# Designing a nanobody against an archaeal DUF5678 protein

The target is a DUF5678 domain-containing protein from Candidatus Bathyarchaeota, and the sequence shown may be just one domain of it.

Target sequence: MYVIITLHRESEIMDDSQILEILKRVEKDSRWLSENYEEIQSKYEGKIIAIKDSQIICEGNTMDEVLNKLEKKGENISFLLIESIPPKDVSFIL

The site is mostly helical, with an adjoining strand and loop, and mixes hydrophobic side chains with charged ones. The binder is a 124-residue nanobody, numbered sequentially along its chain, not by an antibody scheme.

Starting nanobody: QVQLVESGGGLVQAGGSLRLSCAASERKVRIFIMGWFRQAPGKEREFVAAIVLSSGATDYADSVKGRFTISRDNNKNTISLQMNSLKPEDTAVYYCAAYSEKRQGGYPINYYHWGQGTQVTVSS

The two are predicted to dock like this:
């Protein structure tokens, strides 16, 4: 059941303090992703992952799938790092 | 597909000044916060300063308050960091970071971007 997120975003009313905090928290999760990238790419290549508090909290094959899972969990996507994990080098396909 | 390009790093004597700049390569993306982080060899990356592009609100690490000033240029996708009274402990690679929003299928998706870093070296 999709409702409202397409019309209004709760983060549109975030104050400056909340906005400033997002950058710091997402930096920590981005650093965690970078430090663990080889392992994460091996497991999640070609997928979209959502990261919170240096943990992968869901994954999916499409953005719609991931967003639906996050909504079901009650997550605010404005506070999460969501990344598309590229497939490994195409040369493996040949 | 946003790229952040840092410039203005270099070697400077203690007590000196440098001005770093960071520009986003893509103008079609709404960037709402930008900032600076730094990492010295053997240390964890640490927050330096950030600015909310719409309001101009700022935040600073305690270690740089009163010495560093973050500002946005008239181009909202560009920021600068004026670094005064530099100390040897300010030696680090300085990374620009940005947090943007893009709507996909009606969903607000937020993206995090990093620059490649610029070296700042403060000699005693």
């Amino acid at each position: 059941m999709y409702v409202i997120i397409t019309l209004h975003r709760e983060s549109e009313i975030m104050d400056d303090s909340q906005i400033l905090e997002i950058l710091k928290r997402v930096e920590k999760d981005s650093r965690w992703l970078s430090e663990n990238y080889e392992e994460i790419q091996s497991k999640y290549e070609g997928k979209i992952i959502a990261i919170k508090d240096s943990q992968i909290i869901c994954e999916g094959n499409t953005m719609d799938e991931v967003l639906n899972k996050l909504e079901k969990k009650g997550e605010n996507i404005s506070f999460l790092l969501i990344e598309s994990i590229p497939p490994k080098d195409v040369s493996f396909i040949l | 597909q946003v790229q952040l390009v840092e410039s203005g790093g270099g070697l400077v004597q203690a007590g000196g000044s440098l001005r770093l700049s960071c520009a986003a390569s893509e103008r079609k993306v709404r960037i709402f916060i930008m900032g600076w982080f730094r990492q010295a060899p053997g240390k964890e990356r640490e927050f330096v300063a950030a600015i909310v592009l719409s309001s101009g609100a700022t935040d600073y690490a305690d270690s740089v308050k009163g010495r560093f000033t973050i500002s946005r240029d008239n181009n909202k996708n560009t920021i600068s960091l004026q670094m005064n009274s530099l100390k040897p402990e300010d030696t680090a690679v300085y990374y620009c970071a940005a947090y943007s929003e893009k709507r996909q299928g009606g969903y607000p998706i937020n993206y995090y971007h990093w620059g490649q870093g610029t070296q700042v070296t403060v000699s005693s």

Initially, the nanobody's three binding loops (CDR1, CDR2 and CDR3) and part of its framework lie along the target's helical stretch from Asp16 to Glu27. Every structure and binding outcome here is computed, and none comes from a measurement. Each round makes one or two replacements in the baseline, the best design so far.

## CDR2 and CDR3

Round 1: What does Ala50Ile + Gly106Thr do to the starting nanobody?

Prediction: Affinity decreases sharply, and the baseline stays. Ala50 in CDR2 only grazes target Leu20 and Leu23, while Gly106 in CDR3 has no steady contact. The variant cannot be placed on the target with confidence. Isoleucine may crowd the leucines, or threonine may restrict the loop; the pair cannot separate these explanations.

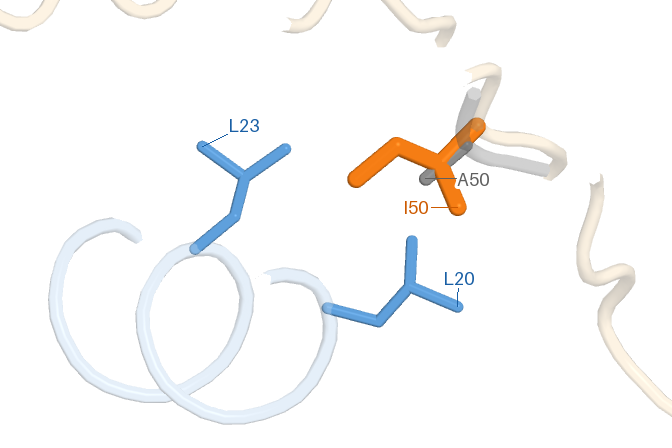
Ala50Ile beside target Leu20 and Leu23, with the old side chain gray, the new one orange and target residues blue. Each close-up shows one of several predicted models, with close polar atoms joined by dashes; only those that persist from model to model count as bonds in the text.

Round 2: How does Asn110Pro + Tyr112Leu in CDR3 fare?

Prediction: The variant comes out ahead and becomes the baseline. Asn110 has no steady partner, whereas proline brushes target Leu7, Ile77 and Leu80. Tyr112 rests on target Leu23, Val26 and Glu27; leucine keeps only Val26. The binder's Phe32 also leaves target Ile19. Lost contacts hardly explain a gain, so proline may help by stiffening the loop, though neither replacement is tested alone.

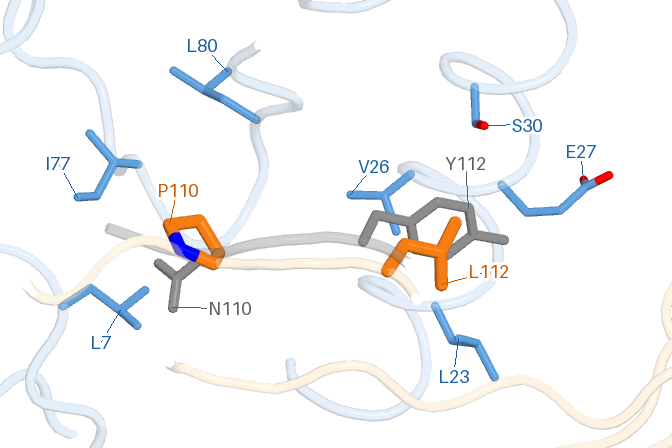
Asn110Pro + Tyr112Leu with target Leu7, Leu23, Val26, Glu27, Ile77 and Leu80.

Round 3: What follows from Tyr99Met in CDR3?

Prediction: Affinity increases, and Met99 is carried forward. Tyrosine lies against target Ile22, Val26 and Ser78 and hydrogen-bonds to the Ser78 backbone. Methionine gives up that bond and touches Ile22, Leu23 and Val26, suggesting that a flexible chain fits this hydrophobic surface better than a ring. Elsewhere, the binder's Phe32 regains target Ile19, its Gln104 meets Met63, and its Ile109 moves from Met63 to Ile82.

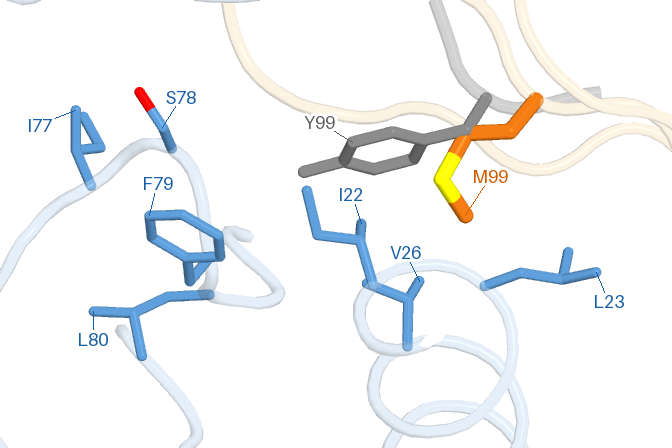
Tyr99Met with target Ile22, Leu23, Val26 and Ser78.

## The leucine patch and CDR3

Round 4: How does Ala50Val + Gly105Leu compare with the baseline?

Prediction: It is a much poorer predicted binder and is dropped. Valine presses on target Leu20 and Leu23, which alanine merely brushes. Gly105 in CDR3 skims target Met63, while leucine meets Asp64, a poor chemical match. The binder's Gln104 and Tyr107 both lose Met63, and Tyr107 switches its hydrogen bond from target Asp64 to Glu71. Crowding at 50 or the rearranged loop could be responsible.

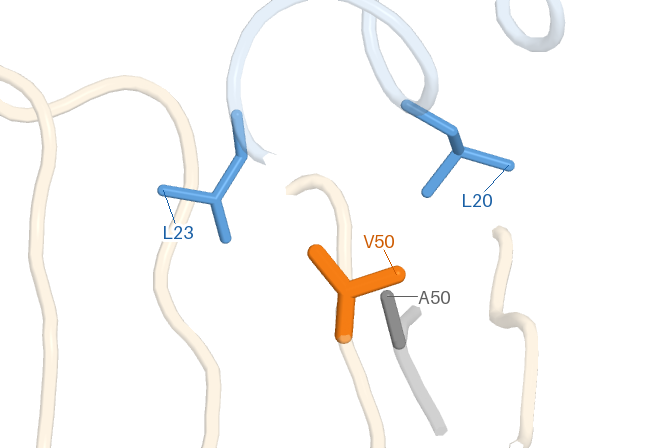
Ala50Val with target Leu20 and Leu23.

Round 5: What is the effect of Ile33Tyr + Tyr107Gln?

Prediction: The variant falls far behind and is not kept. Ile33 in CDR1 sits against target Ile19, Leu20 and Leu23. Tyr107 in CDR3 covers target Met63 and Leu67 and hydrogen-bonds to Asp64. With both replaced, no reliable binding arrangement emerges. Tyrosine may be too bulky at 33, and glutamine offers less hydrophobic surface at 107.

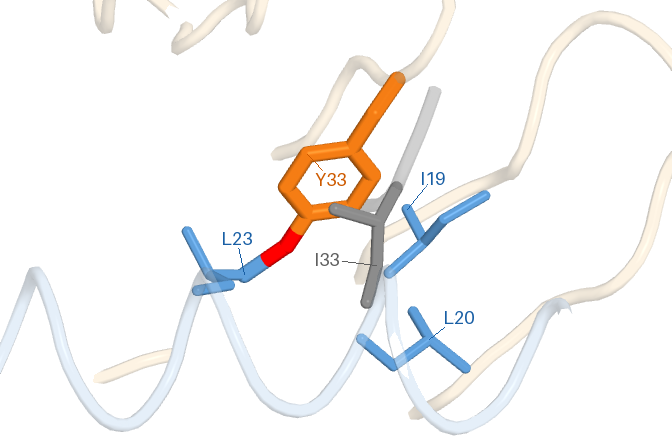
Ile33Tyr with target Ile19, Leu20 and Leu23.

Round 6: Where does Met99Arg + Ile109Val leave the design?

Prediction: This is a better predicted binder and the new baseline. Arginine loses target Leu23 but keeps Ile22 and Val26, and adds hydrogen bonds to the backbone of Ser78 and Leu80. Its long stem and polar tip plausibly suit a hydrophobic surface bordered by exposed backbone, although the credit cannot be divided between the replacements.

The nanobody also shifts, and residue 109 trades target Ile82 for Met63 and Leu67. The binder's Pro110 moves from target Ser78 to Ile77, its Leu112 gains Leu81, and its Tyr107 loses Met63 and the bond to Asp64.

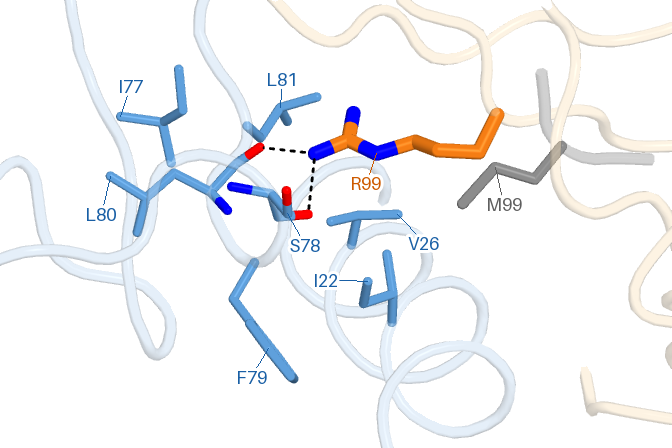
Met99Arg with target Ile22, Val26, Ser78 and Leu80.

## The outer CDR3 loop and CDR1

Round 7: What happens with Pro108Leu in CDR3?

Prediction: Affinity is essentially unchanged, so the baseline keeps proline. Pro108 touches target Ser11, and leucine touches His8 instead. Swapping one polar neighbour for another probably offers a hydrophobic side chain little advantage.

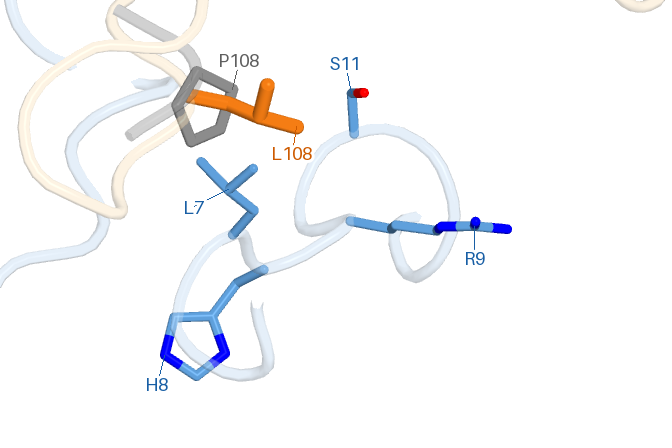
Pro108Leu with target His8 and Ser11.

Round 8: How does the nanobody respond to Ile33Gly + Ser55Ile?

Prediction: Affinity drops steeply, and the pair is discarded. Glycine removes the side chain that meets target Ile19, Leu20 and Leu23. Isoleucine at 55, in CDR2, cannot reproduce serine's hydrogen bond to target Asp16. The modelled complex has no dependable orientation, and either loss could account for that.

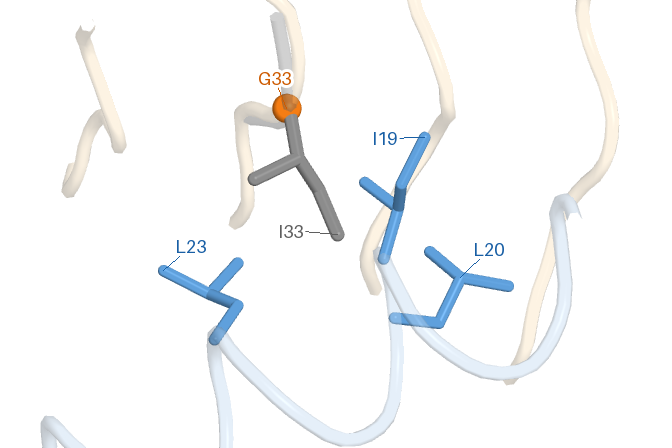
Ile33Gly with target Ile19, Leu20 and Leu23.

Round 9: What does Gly105Thr + Pro110Tyr bring?

Prediction: The design comes out behind, leaving the baseline in place. Neither residue at 105 has a steady contact. Tyr110 keeps proline's partner, target Ile77, and adds Ser78. However, the binder's Val109 loses target Met63 and Leu67, its Leu112 loses Leu81, and its Asp59 nears the similarly charged Glu21. Replacing glycine or proline may disturb the loop shape that positions its neighbours.

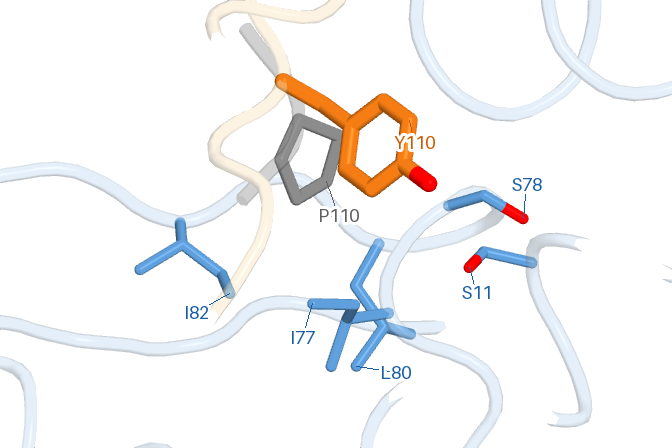
Pro110Tyr with target Ile77 and Ser78.

Round 10: How does Phe32Ser + Gly35Ile in CDR1 turn out?

Prediction: It is a far poorer predicted binder and is set aside. Serine loses phenylalanine's contact with target Ile19. Ile35 leans on target Leu23, which glycine hardly reaches, and the binder's Phe47 gains Leu23 too, but its Ile33 loses both Leu20 and Leu23. Bulk at 35 may displace Ile33, though serine could contribute.

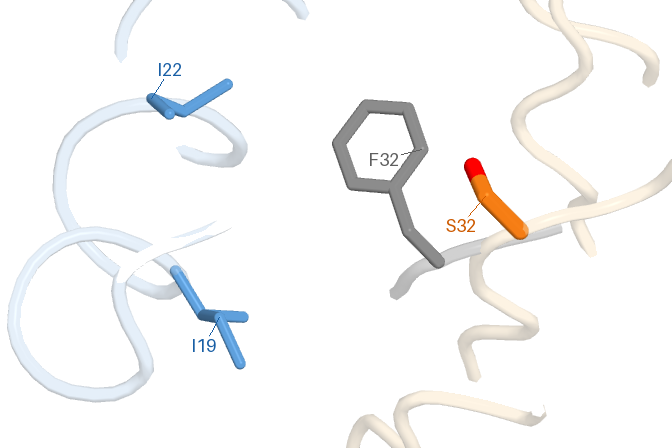
Phe32Ser with target Ile19 and Ile22.

## The edges of the interface

Round 11: What comes of Ala57Phe in CDR2?

Prediction: The two designs are about level, and Ala57 stays. Phenylalanine keeps alanine's contact with target Asp16 and reaches Leu20. The binder's Ile33 and Asp59 both lose Leu20, with Ile33 picking up target Ile22. The ring seems to redistribute packing without improving it.

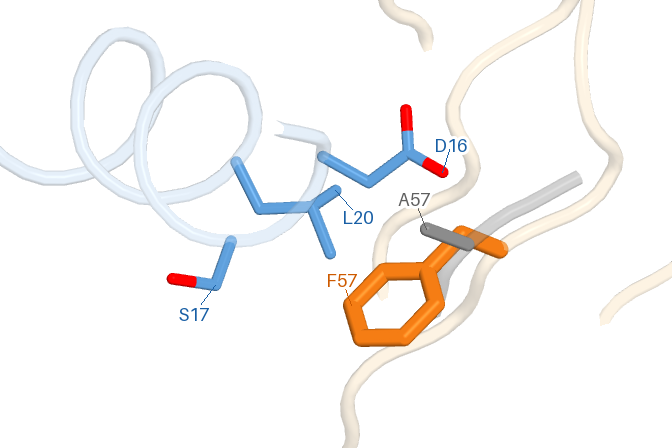
Ala57Phe with target Asp16 and Leu20.

Round 12: What does Val52Ile + Leu112Ile do?

Prediction: Affinity holds roughly steady, and neither replacement is adopted. In CDR2, Ile52 retains valine's partners, target Ile19 and Leu20, and adds Asp16. In CDR3, Ile112 keeps target Val26 but loses Leu81. The binder's Asp59 again approaches target Glu21. These similar side chains may be interchangeable, or small effects may cancel.

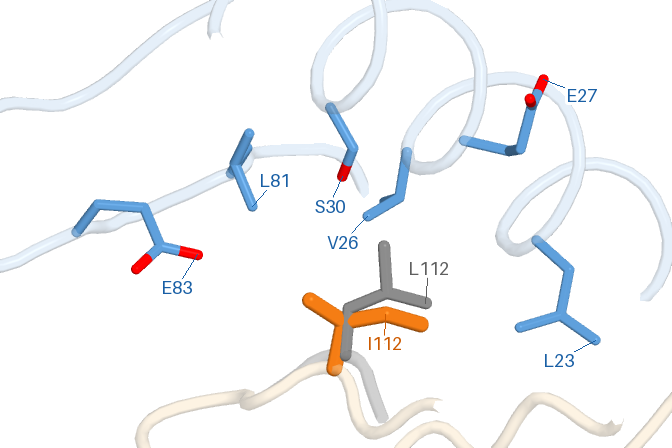
Leu112Ile with target Val26 and Leu81.

Round 13: What about Arg103Asn in CDR3?

Prediction: There is no appreciable change in affinity, and the baseline stands. Neither side chain makes lasting contact with the target, which probably explains why removing the positive charge matters so little.

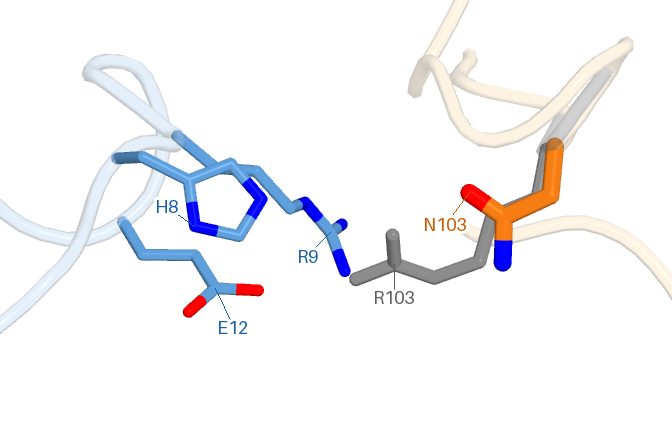
Arg103Asn with target His8, Arg9 and Glu12.

## CDR3, CDR1 and CDR2 along the helices

Round 14: How does Tyr107Thr + Pro110Asn perform?

Prediction: Affinity decreases, so both replacements are left out. Threonine still touches target Leu67, though with less surface than tyrosine offers. Asn110 meets target Ser78 in place of Ile77, and the binder's Arg99 gains a hydrogen bond to the Ile77 backbone. As in round 9, losing proline accompanies a setback, but again a second replacement could be the cause.

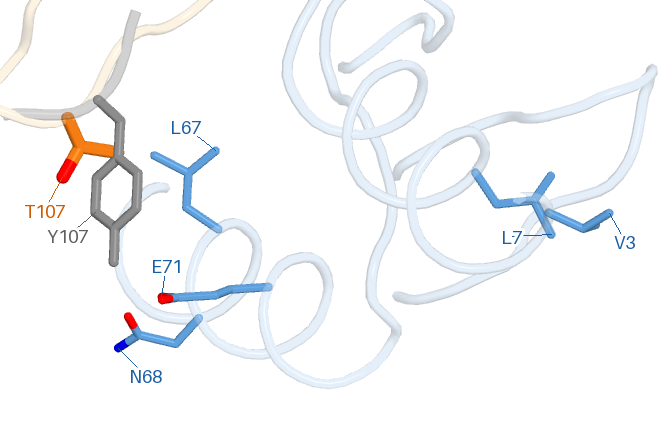
Tyr107Thr with target Leu7, Leu67 and Glu71.

Round 15: What results from Phe32Tyr + Arg99Leu?

Prediction: The variant roughly ties with the baseline, which is retained. Tyr32 loses target Ile19. Leu99 keeps target Ile22, trades Val26 for Leu23 and forfeits arginine's backbone hydrogen bonds. The nanobody shifts: its Lys102 forms a salt bridge with target Glu83 and its Gln104 a hydrogen bond with Ser84, while its Val52 moves from Leu20 to Asp16 and its Val109 leaves Met63 and Leu67. The new bonds may offset the losses.

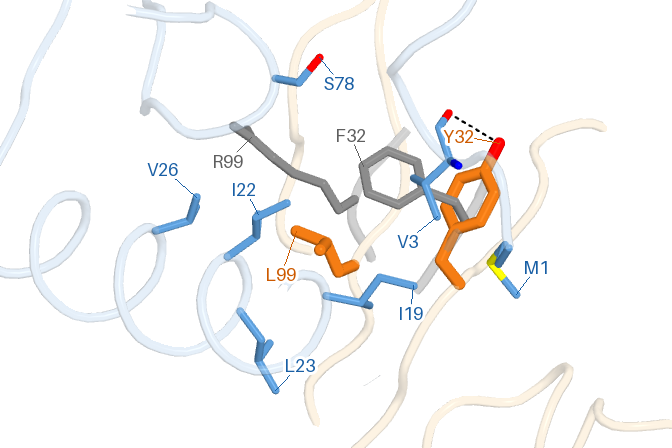
Phe32Tyr + Arg99Leu with target Ile19, Ile22, Leu23, Val26 and Ser78.

Round 16: What is the outcome of Phe32Ile + Pro108Leu?

Prediction: The pair comes out ahead and becomes the baseline. Ile32 touches target Ile19 more lightly than phenylalanine does, and Leu108 only skims target His8, Ser11 and Ile77, where proline rests on Ser11. Framework Arg45 gains a backbone hydrogen bond with target Arg31. Pro108Leu alone is neutral on the same baseline in round 7, which points to Ile32 or the combination. The contacts offer no clear reason.

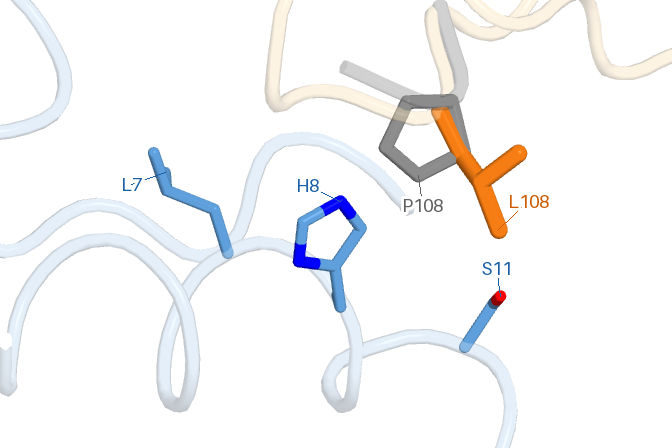
Pro108Leu with target Leu7, His8 and Ser11.

Round 17: What does Ala50His in CDR2 do?

Prediction: Affinity decreases greatly, and Ala50 is kept. Histidine lies against target Leu20 and Leu23, making more contact than alanine, yet this replacement alone causes the drop. Isoleucine and valine here also belong to much poorer designs, so a shortage of room fits all three better than polarity does.

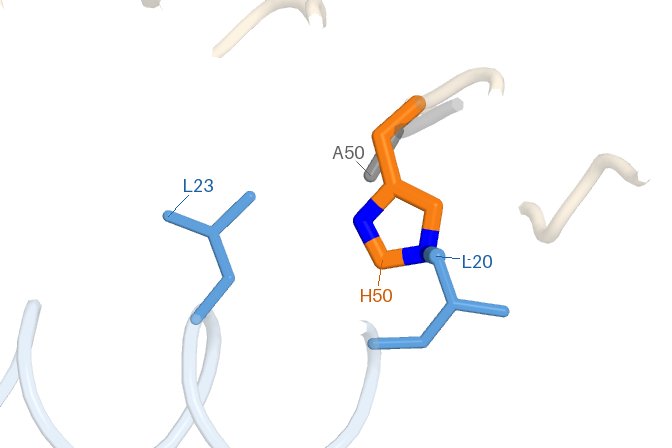
Ala50His with target Leu20 and Leu23.

## The complex and the target's preferences

The best design is the one from round 16, carrying Phe32Ile + Tyr99Arg + Pro108Leu + Ile109Val + Asn110Pro + Tyr112Leu. It is a far better predicted binder than the start, with a confidently modelled interface.

Final nanobody: QVQLVESGGGLVQAGGSLRLSCAASERKVRIIIMGWFRQAPGKEREFVAAIVLSSGATDYADSVKGRFTISRDNNKNTISLQMNSLKPEDTAVYYCAARSEKRQGGYLVPYLHWGQGTQVTVSS

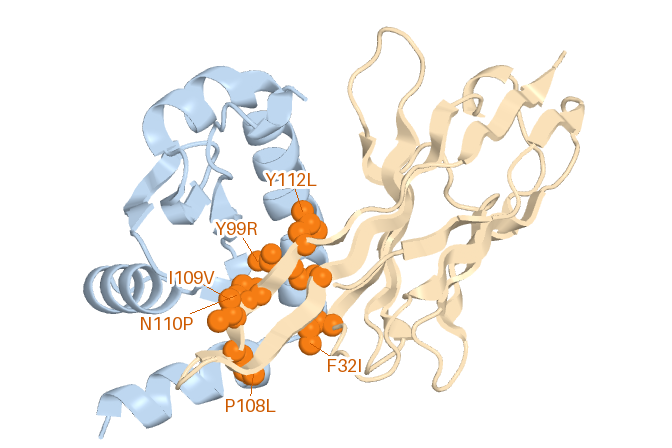
The final complex, with the target pale blue, the binder pale orange and side chains that differ from the start as orange spheres.

The predictions favor a close hydrophobic fit over target Ile19, Leu20 and Leu23, supplied by the binder's Ile33 and Val52, with a small residue at 50. Binder position 99 suits a non-aromatic chain against target Ile22, with arginine also bonding to the backbone of Ser78 and Leu80. The favored CDR3 places Tyr107 and Val109 on target Leu67, Pro110 on Ile77, and Leu112 on Val26 and Leu81.

Polar partners frame this core in the model: the binder's Ser55 pairs with target Asp16, its Asp59 with Lys24, its Arg45 with Glu27 and its Glu44 with Arg31. Framework Phe37, Phe47 and Trp114 add packing. Most of these are never varied, so their individual value is unknown.

Binder positions 57, 103 and 108 tolerate the replacements tried. The predictions argue most clearly against enlarging Ala50 and, on the evidence of paired replacements, against changing Ile33, filling Gly35, or giving up Gly105, Tyr107 or Pro110.